# Side-chain swaps in a nanobody against a DUF1651 protein

The target was a DUF1651 domain-containing protein from Synechococcales.

Target sequence: MGQQGWLQHPTSTETKRFHRDTTHWTETPMVFIDSGRPLPGQPALLKSRSYVHRDEATALWQRLRRQGWKPVAPQWGESEEV

Starting nanobody, numbered sequentially along the chain: QVQLQESGGGLVQPGGSLRLSCAASGFTSSDSYYYWVRQAPEKGLEWVSTISGSGTKIYYKDSVKGRFTVSRDNAKNTLYLQMNSLKPEDAAQYYCAKKDVSGYIRGGRPNDKTYRGQGTQVTVSS

The two are predicted to dock like this:
Amino acid sequence: MGQQGWLQHPTSTETKRFHRDTTHWTETPMVFIDSGRPLPGQPALLKSRSYVHRDEATALWQRLRRQGWKPVAPQWGESEEV
Amino acid sequence: QVQLQESGGGLVQPGGSLRLSCAASGFTSSDSYYYWVRQAPEKGLEWVSTISGSGTKIYYKDSVKGRFTVSRDNAKNTLYLQMNSLKPEDAAQYYCAKKDVSGYIRGGRPNDKTYRGQGTQVTVSS
Repeated sequence: MGQQGWLQHPTSTETKRFHRDTTHWTETPMVFIDSGRPLPGQPALLKSRSYVHRDEATALWQRLRRQGWKPVAPQWGESEEV
Repeated sequence: QVQLQESGGGLVQPGGSLRLSCAASGFTSSDSYYYWVRQAPEKGLEWVSTISGSGTKIYYKDSVKGRFTVSRDNAKNTLYLQMNSLKPEDAAQYYCAKKDVSGYIRGGRPNDKTYRGQGTQVTVSS
């Protein structure tokens, strides 16, 4: 399985998706961090994407966990627009 | 269209220095990330360094940290890799690469178009 994880704030439902950049020919240890909020009956409100080294991603994951964010199942699917 | 052209490779002795350049042409984006990667014969591509388009995020493979420095000259749209204290294991074809990470608004599509040049050879021999 590719490396991805999801953390969600327990009351605001703010959600961060952590997923590894899988560009094969660069073999970079970089991670996308997508921020958004799921909306009942609507597409999720996706706010931003950041691109950081996995050490920074791990540090953020641990900090959010200490702040009460919980691991959750995926909250939105990948979608595409041009 | 984006084109990348590496230069500055050559033959050096262990302990020597080289500066690689990567001239970019075509459209560029503030959401771009630039890489140096390298490939020795019969090996896969190995990540060396990443720098953000703003220059504020810089990352190095541990084995080159302290010896290599990546930088950009925005006025010339050129990426550099200063390589000091070169070792035999650094010998490789070096490529610069550009990744556009914009396009998240496009629904999480991995809008990471990646561009690479033809490379420049670095040879380290005693």

All structures and changes in binding described here were predicted by computation, and none was measured.

## 1. Y35->R

Swapping the binder's CDR1 residue Y35 for arginine was expected to reduce affinity. The tyrosine had packed against target Y51 and hydrogen-bonded to it, whereas the variant could not be placed reliably on the target. A flexible, charged chain was probably a poor substitute for the ring. The starting design remained the incumbent, the best design so far.

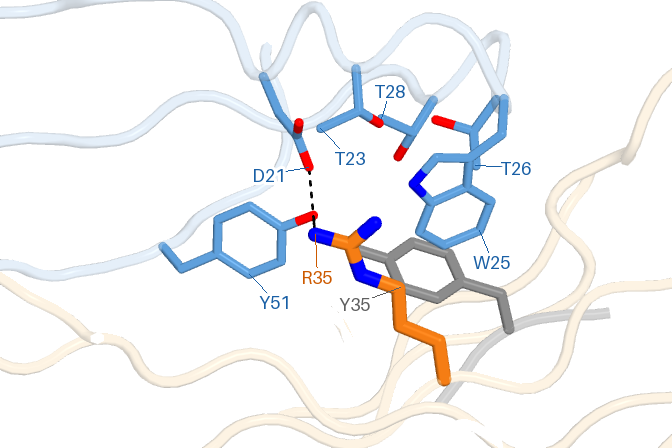
Y35->R near target W25 and Y51, with the old side chain gray, the new one orange and target residues blue. In every panel, a dashed line is a polar contact in that particular model; the description keeps to bonds found in a majority of the models.

## 2. R106->S and T114->D

Together, the CDR3 swaps R106->S and T114->D left predicted affinity about level and were not kept. Unlike the arginine, S106 engaged the target, touching its L45 and L46 and hydrogen-bonding to its A44 backbone. Position 114 traded packing on target W25 for a hydrogen bond to it and contact with H24, but brought a negative charge near target D21. Gains and repulsion may have cancelled.

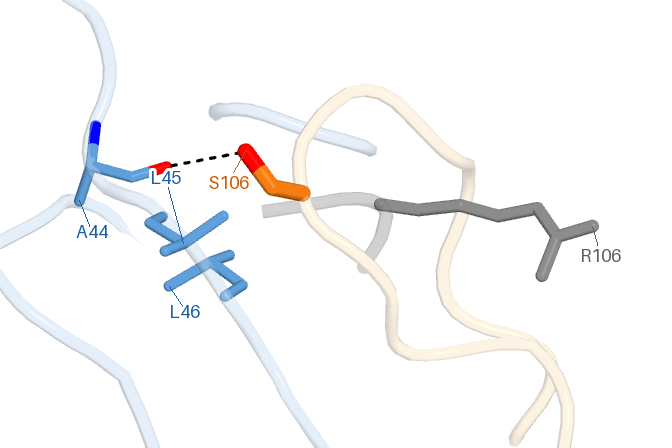
R106->S beside target A44, L45 and L46, with the old binder overlaid on the new pose.

## 3. I105->A

The CDR3 swap I105->A made little difference to predicted affinity, and the incumbent stayed. Neither residue held a lasting contact with the target, so trimming the side chain apparently cost nothing.

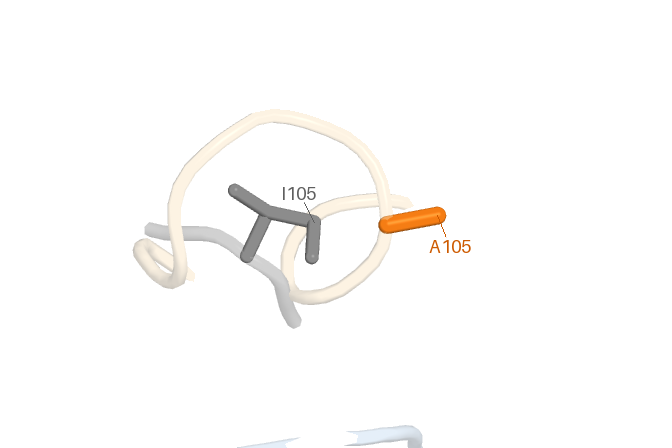
I105->A in overlay, with no target residue near enough to draw.

## 4. T114->V

The T114->V variant was expected to bind about as well as the incumbent and was set aside. Valine resembles threonine with a methyl in place of the hydroxyl, and both rested against target W25, suggesting that the hydroxyl was dispensable.

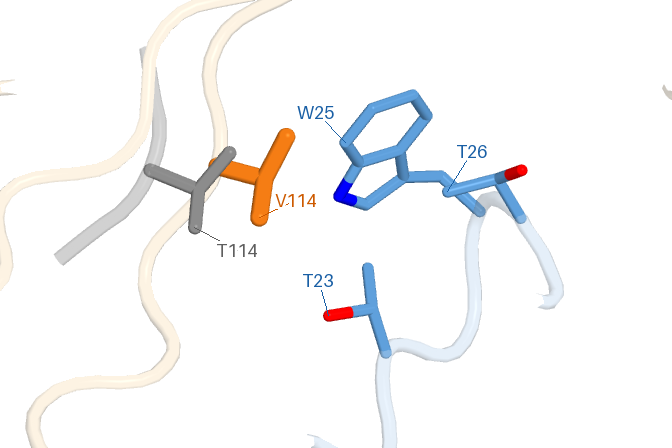
T114->V near target T23, W25 and T26.

## 5. R106->K and T114->S

Pairing R106->K with T114->S left predicted affinity essentially unchanged. Lysine, like arginine, found no steady partner, while serine preserved the contact with target W25. Binder K99 gained packing against target D21, but the incumbent held.

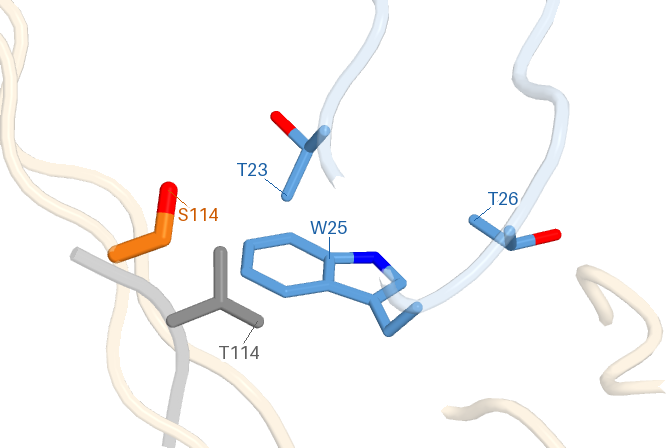
T114->S near target T23, W25 and T26.

## 6. Y59->R and R109->Y

With Y59->R in CDR2 and R109->Y in CDR3, predicted affinity fell, and the pair was dropped. No dependable binding arrangement emerged. Y59 had lain against target M30, H53 and E56, hydrogen-bonding to the last, while R109 had only grazed target S79, E80 and E81. Losing Y59 seemed the likelier cause, though this variant did not separate the swaps.

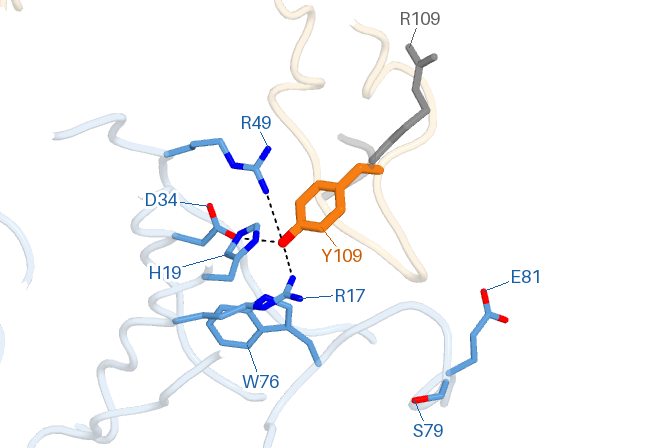
R109->Y among target residues including R49, S79 and E81.

## 7. I105->K

Introducing a charge through I105->K had no appreciable effect on predicted affinity. Lysine engaged the target no more steadily than isoleucine had, and the incumbent kept I105.

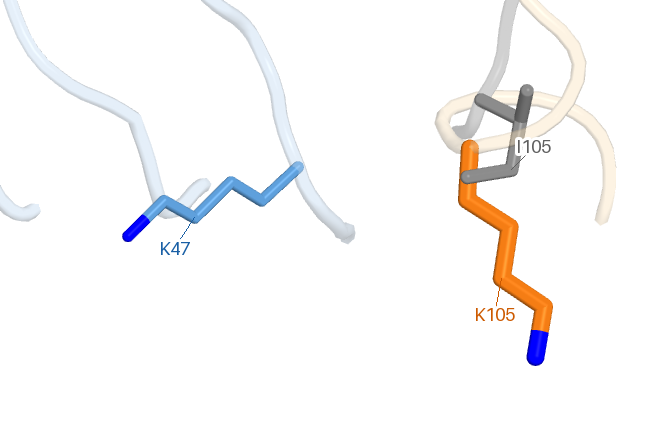
I105->K in overlay, near target K47.

## 8. Y33->H and Y104->N

Combining Y33->H in CDR1 with Y104->N in CDR3 was expected to leave affinity much the same, and neither was retained. H33 preserved the packing on target Y51 and added a hydrogen bond to its backbone. N104 gave up the tyrosine's contacts with target D34, L46, S48 and R49, merely brushing K47. Elsewhere, binder L45 met target T26, binder I105 met target L46, and binder R109 formed a salt bridge with target E78, perhaps offsetting that loss.

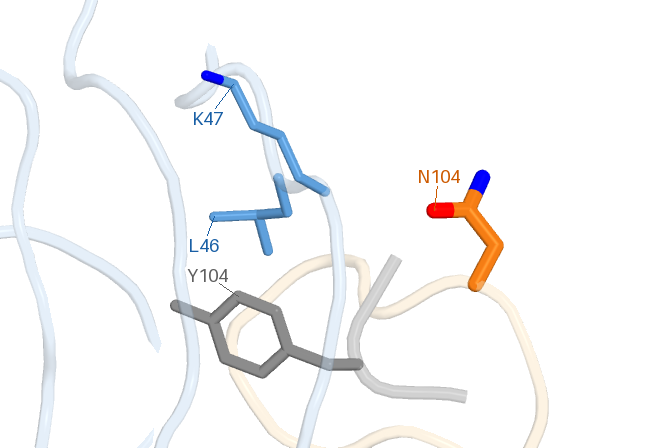
Y104->N in overlay, near target L46 and K47.

## 9. Y33->W and G103->K

Predicted affinity rose with Y33->W and the CDR3 swap G103->K, making this variant the incumbent. The broader ring of W33 reached target M30 as well as Y51. K103 lightly touched target S48 and R49, where glycine had made no stable contact.

Nearby contacts also changed. Binder Y104 left target D34, L46 and S48, while binder I105 settled against target L46 and S48 and formed a backbone hydrogen bond with K47. Either added hydrophobic burial or the loop's adjustment could have supplied the gain.

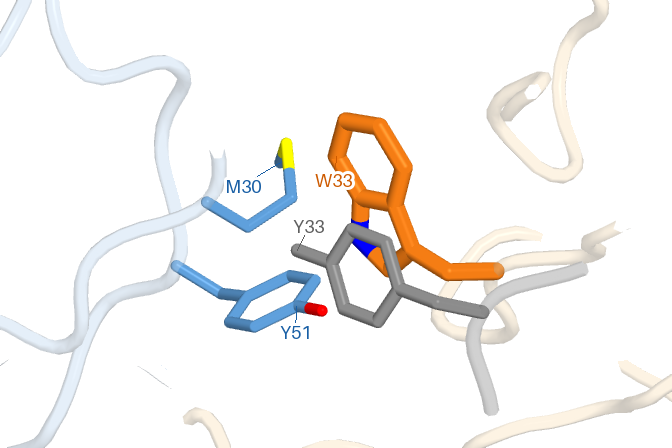
Y33->W beside target M30 and Y51.

## 10. D112->I and T114->L

The CDR3 swaps D112->I and T114->L were expected to give a weaker binder and were discarded. I112 still touched target F32 but could not form aspartate's salt bridge with target R49. L114 touched target H24 and W25, as the incumbent's threonine did. Packing shifted elsewhere, and binder L45 lost its backbone hydrogen bond with target T26. The lost polar interactions plausibly outweighed any benefit from greasier side chains.

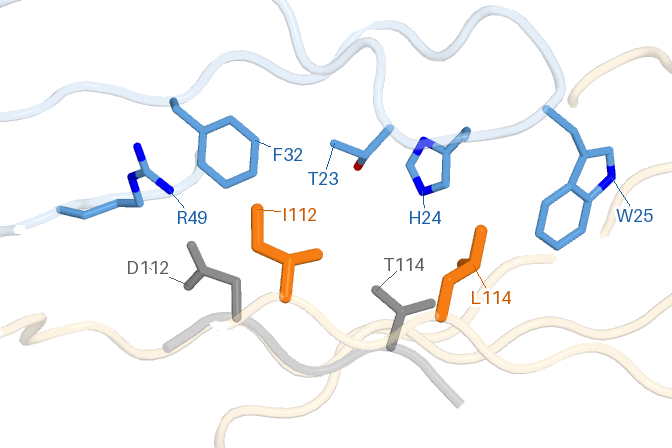
D112->I and T114->L near target H24, W25, F32 and R49.

## 11. P110->F

On its own, P110->F in CDR3 was expected to enhance affinity, and it joined the incumbent. Proline had contacted only target R49, whereas phenylalanine spread across D34, S48 and R49, probably burying more surface. Binder W47 gained a backbone hydrogen bond with target T26 and contact with E27. Binder Y104 replaced I105 against target S48, and I105 lost its backbone bond to target K47.

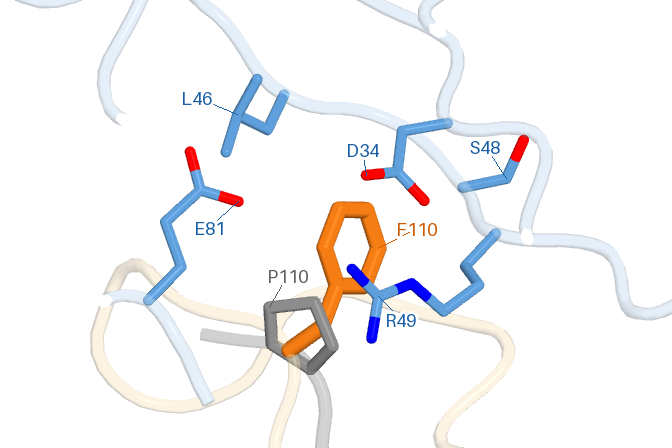
P110->F near target D34, S48 and R49.

## 12. Y35->F

The Y35->F variant was expected to be a stronger binder and became the incumbent. The ring still lay against target W25 and Y51, although the hydrogen bond to Y51 was gone. Burying a hydroxyl means stripping away its water, and this bond may not have repaid that cost. Together with the arginine result, this suggested that the ring was what mattered.

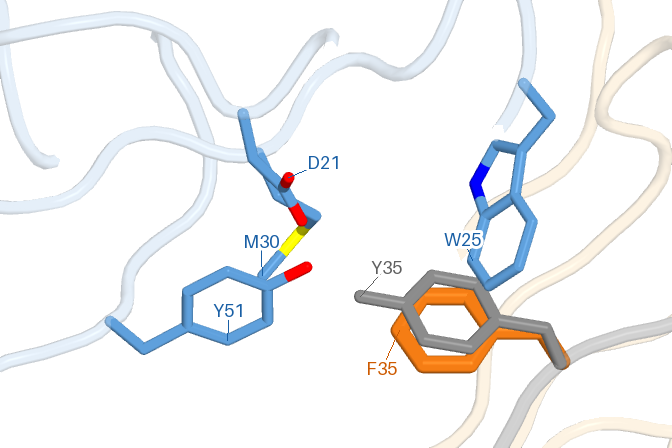
Y35->F near target W25, M30 and Y51.

## 13. S102->W and D112->E

When S102->W and D112->E were made in CDR3, predicted affinity fell sharply, so the incumbent stood. Serine had scarcely reached target R49, while W102 covered target L46 through R49 and bonded to the R49 backbone. However, E112 lost all of aspartate's contacts: packing on target F32, the R49 salt bridge and a backbone bond with V82. The binder also shifted, and its L45 lost hydrogen bonding to target T26. Either the bulky ring or the longer acid might have displaced it.

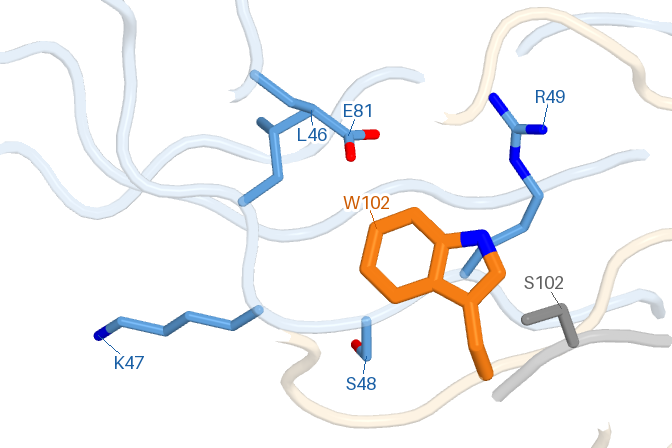
S102->W beside target L46, K47, S48 and R49.

## 14. R109->Y

Made alone, R109->Y left predicted affinity about where it was and was not adopted. Arginine had by now formed packing and a salt bridge with target E80, whereas tyrosine only skimmed target S79 and V82. That bridge apparently contributed little. The result also pointed toward Y59->R as the liability in variant 6, although the background had changed.

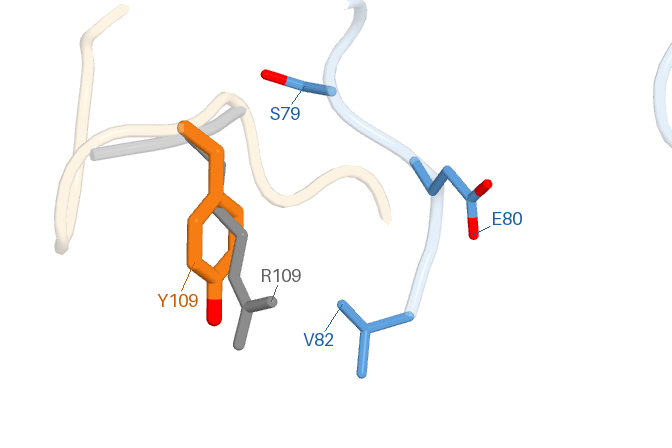
R109->Y near target S79, E80 and V82.

## 15. I105->A and D112->T

With I105->A and D112->T, predicted affinity rose, and both entered the incumbent. A105 stayed against target L46 and restored the backbone hydrogen bond with K47. T112 kept the contacts with target F32 and V82, replaced the R49 salt bridge with a hydrogen bond, and added packing on E81. Binder F110 gained contact with target K47, while binder R109 lost packing on target E80.

A small, neutral, polar residue may suit a site flanked by both charges. Still, I105->A had been tested alone only before that position touched the target, so neither swap could claim the credit.

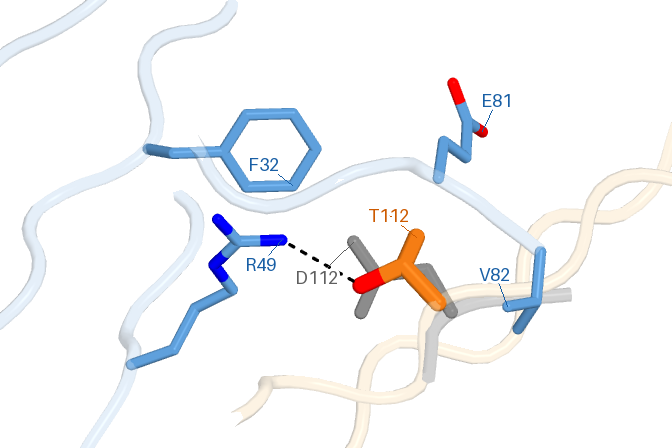
D112->T among target F32, R49, E81 and V82.

## 16. F35->W and T114->A

The combination of F35->W and T114->A was expected to reduce affinity greatly and was rejected. Both positions kept their target partners, W25 and Y51 for position 35 and H24 and W25 for position 114, so their own contacts did not explain the drop. Elsewhere, binder L45 and W47 lost their backbone bonds with target T26, and binder K99 came away from target Y51. The larger ring may have wedged the surfaces apart, though alanine could have contributed.

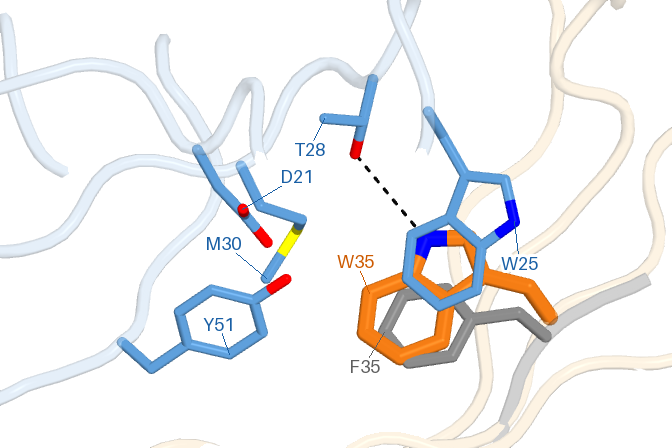
F35->W near target W25, M30 and Y51.

## The resulting design and the target's preferences

Variant 15 was the best overall and was expected to be a far stronger binder than the start, with a confidently modelled interface. It carried Y33->W, Y35->F, G103->K, I105->A, P110->F and D112->T.

Final sequence: QVQLQESGGGLVQPGGSLRLSCAASGFTSSDSWYFWVRQAPEKGLEWVSTISGSGTKIYYKDSVKGRFTVSRDNAKNTLYLQMNSLKPEDAAQYYCAKKDVSKYARGGRFNTKTYRGQGTQVTVSS

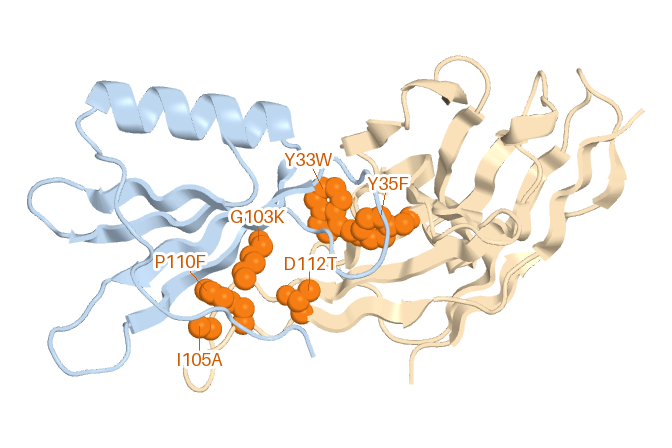
The final complex, with the target pale blue, the binder pale orange and side chains changed from the start as orange spheres.

The predictions favored aromatic binder residues against the target's W25, M30 and Y51: tryptophan at 33, phenylalanine at 35 and the original tyrosine at 59. The binder's framework residues L45 and W47 also packed around target W25 and bonded to the T26 backbone, and several variants with lower predicted affinity lost bonding there. Binder K57, K61 and K99 supplied salt bridges to target acids but were never varied.

In CDR3, the favored design placed phenylalanine at 110 across target D34 and L46 through R49, paired the backbones of K103 and A105 with that strand, and set a small polar residue at 112 beside target R49. Binder positions 106 and 109 tolerated change without predicted gain, as did 114 with valine or serine.

The predictions argued against arginine at binder position 35. Less certainly, because the swaps came in pairs, they also disfavored tryptophan at 35 or 102, arginine at 59, and isoleucine or glutamate at 112.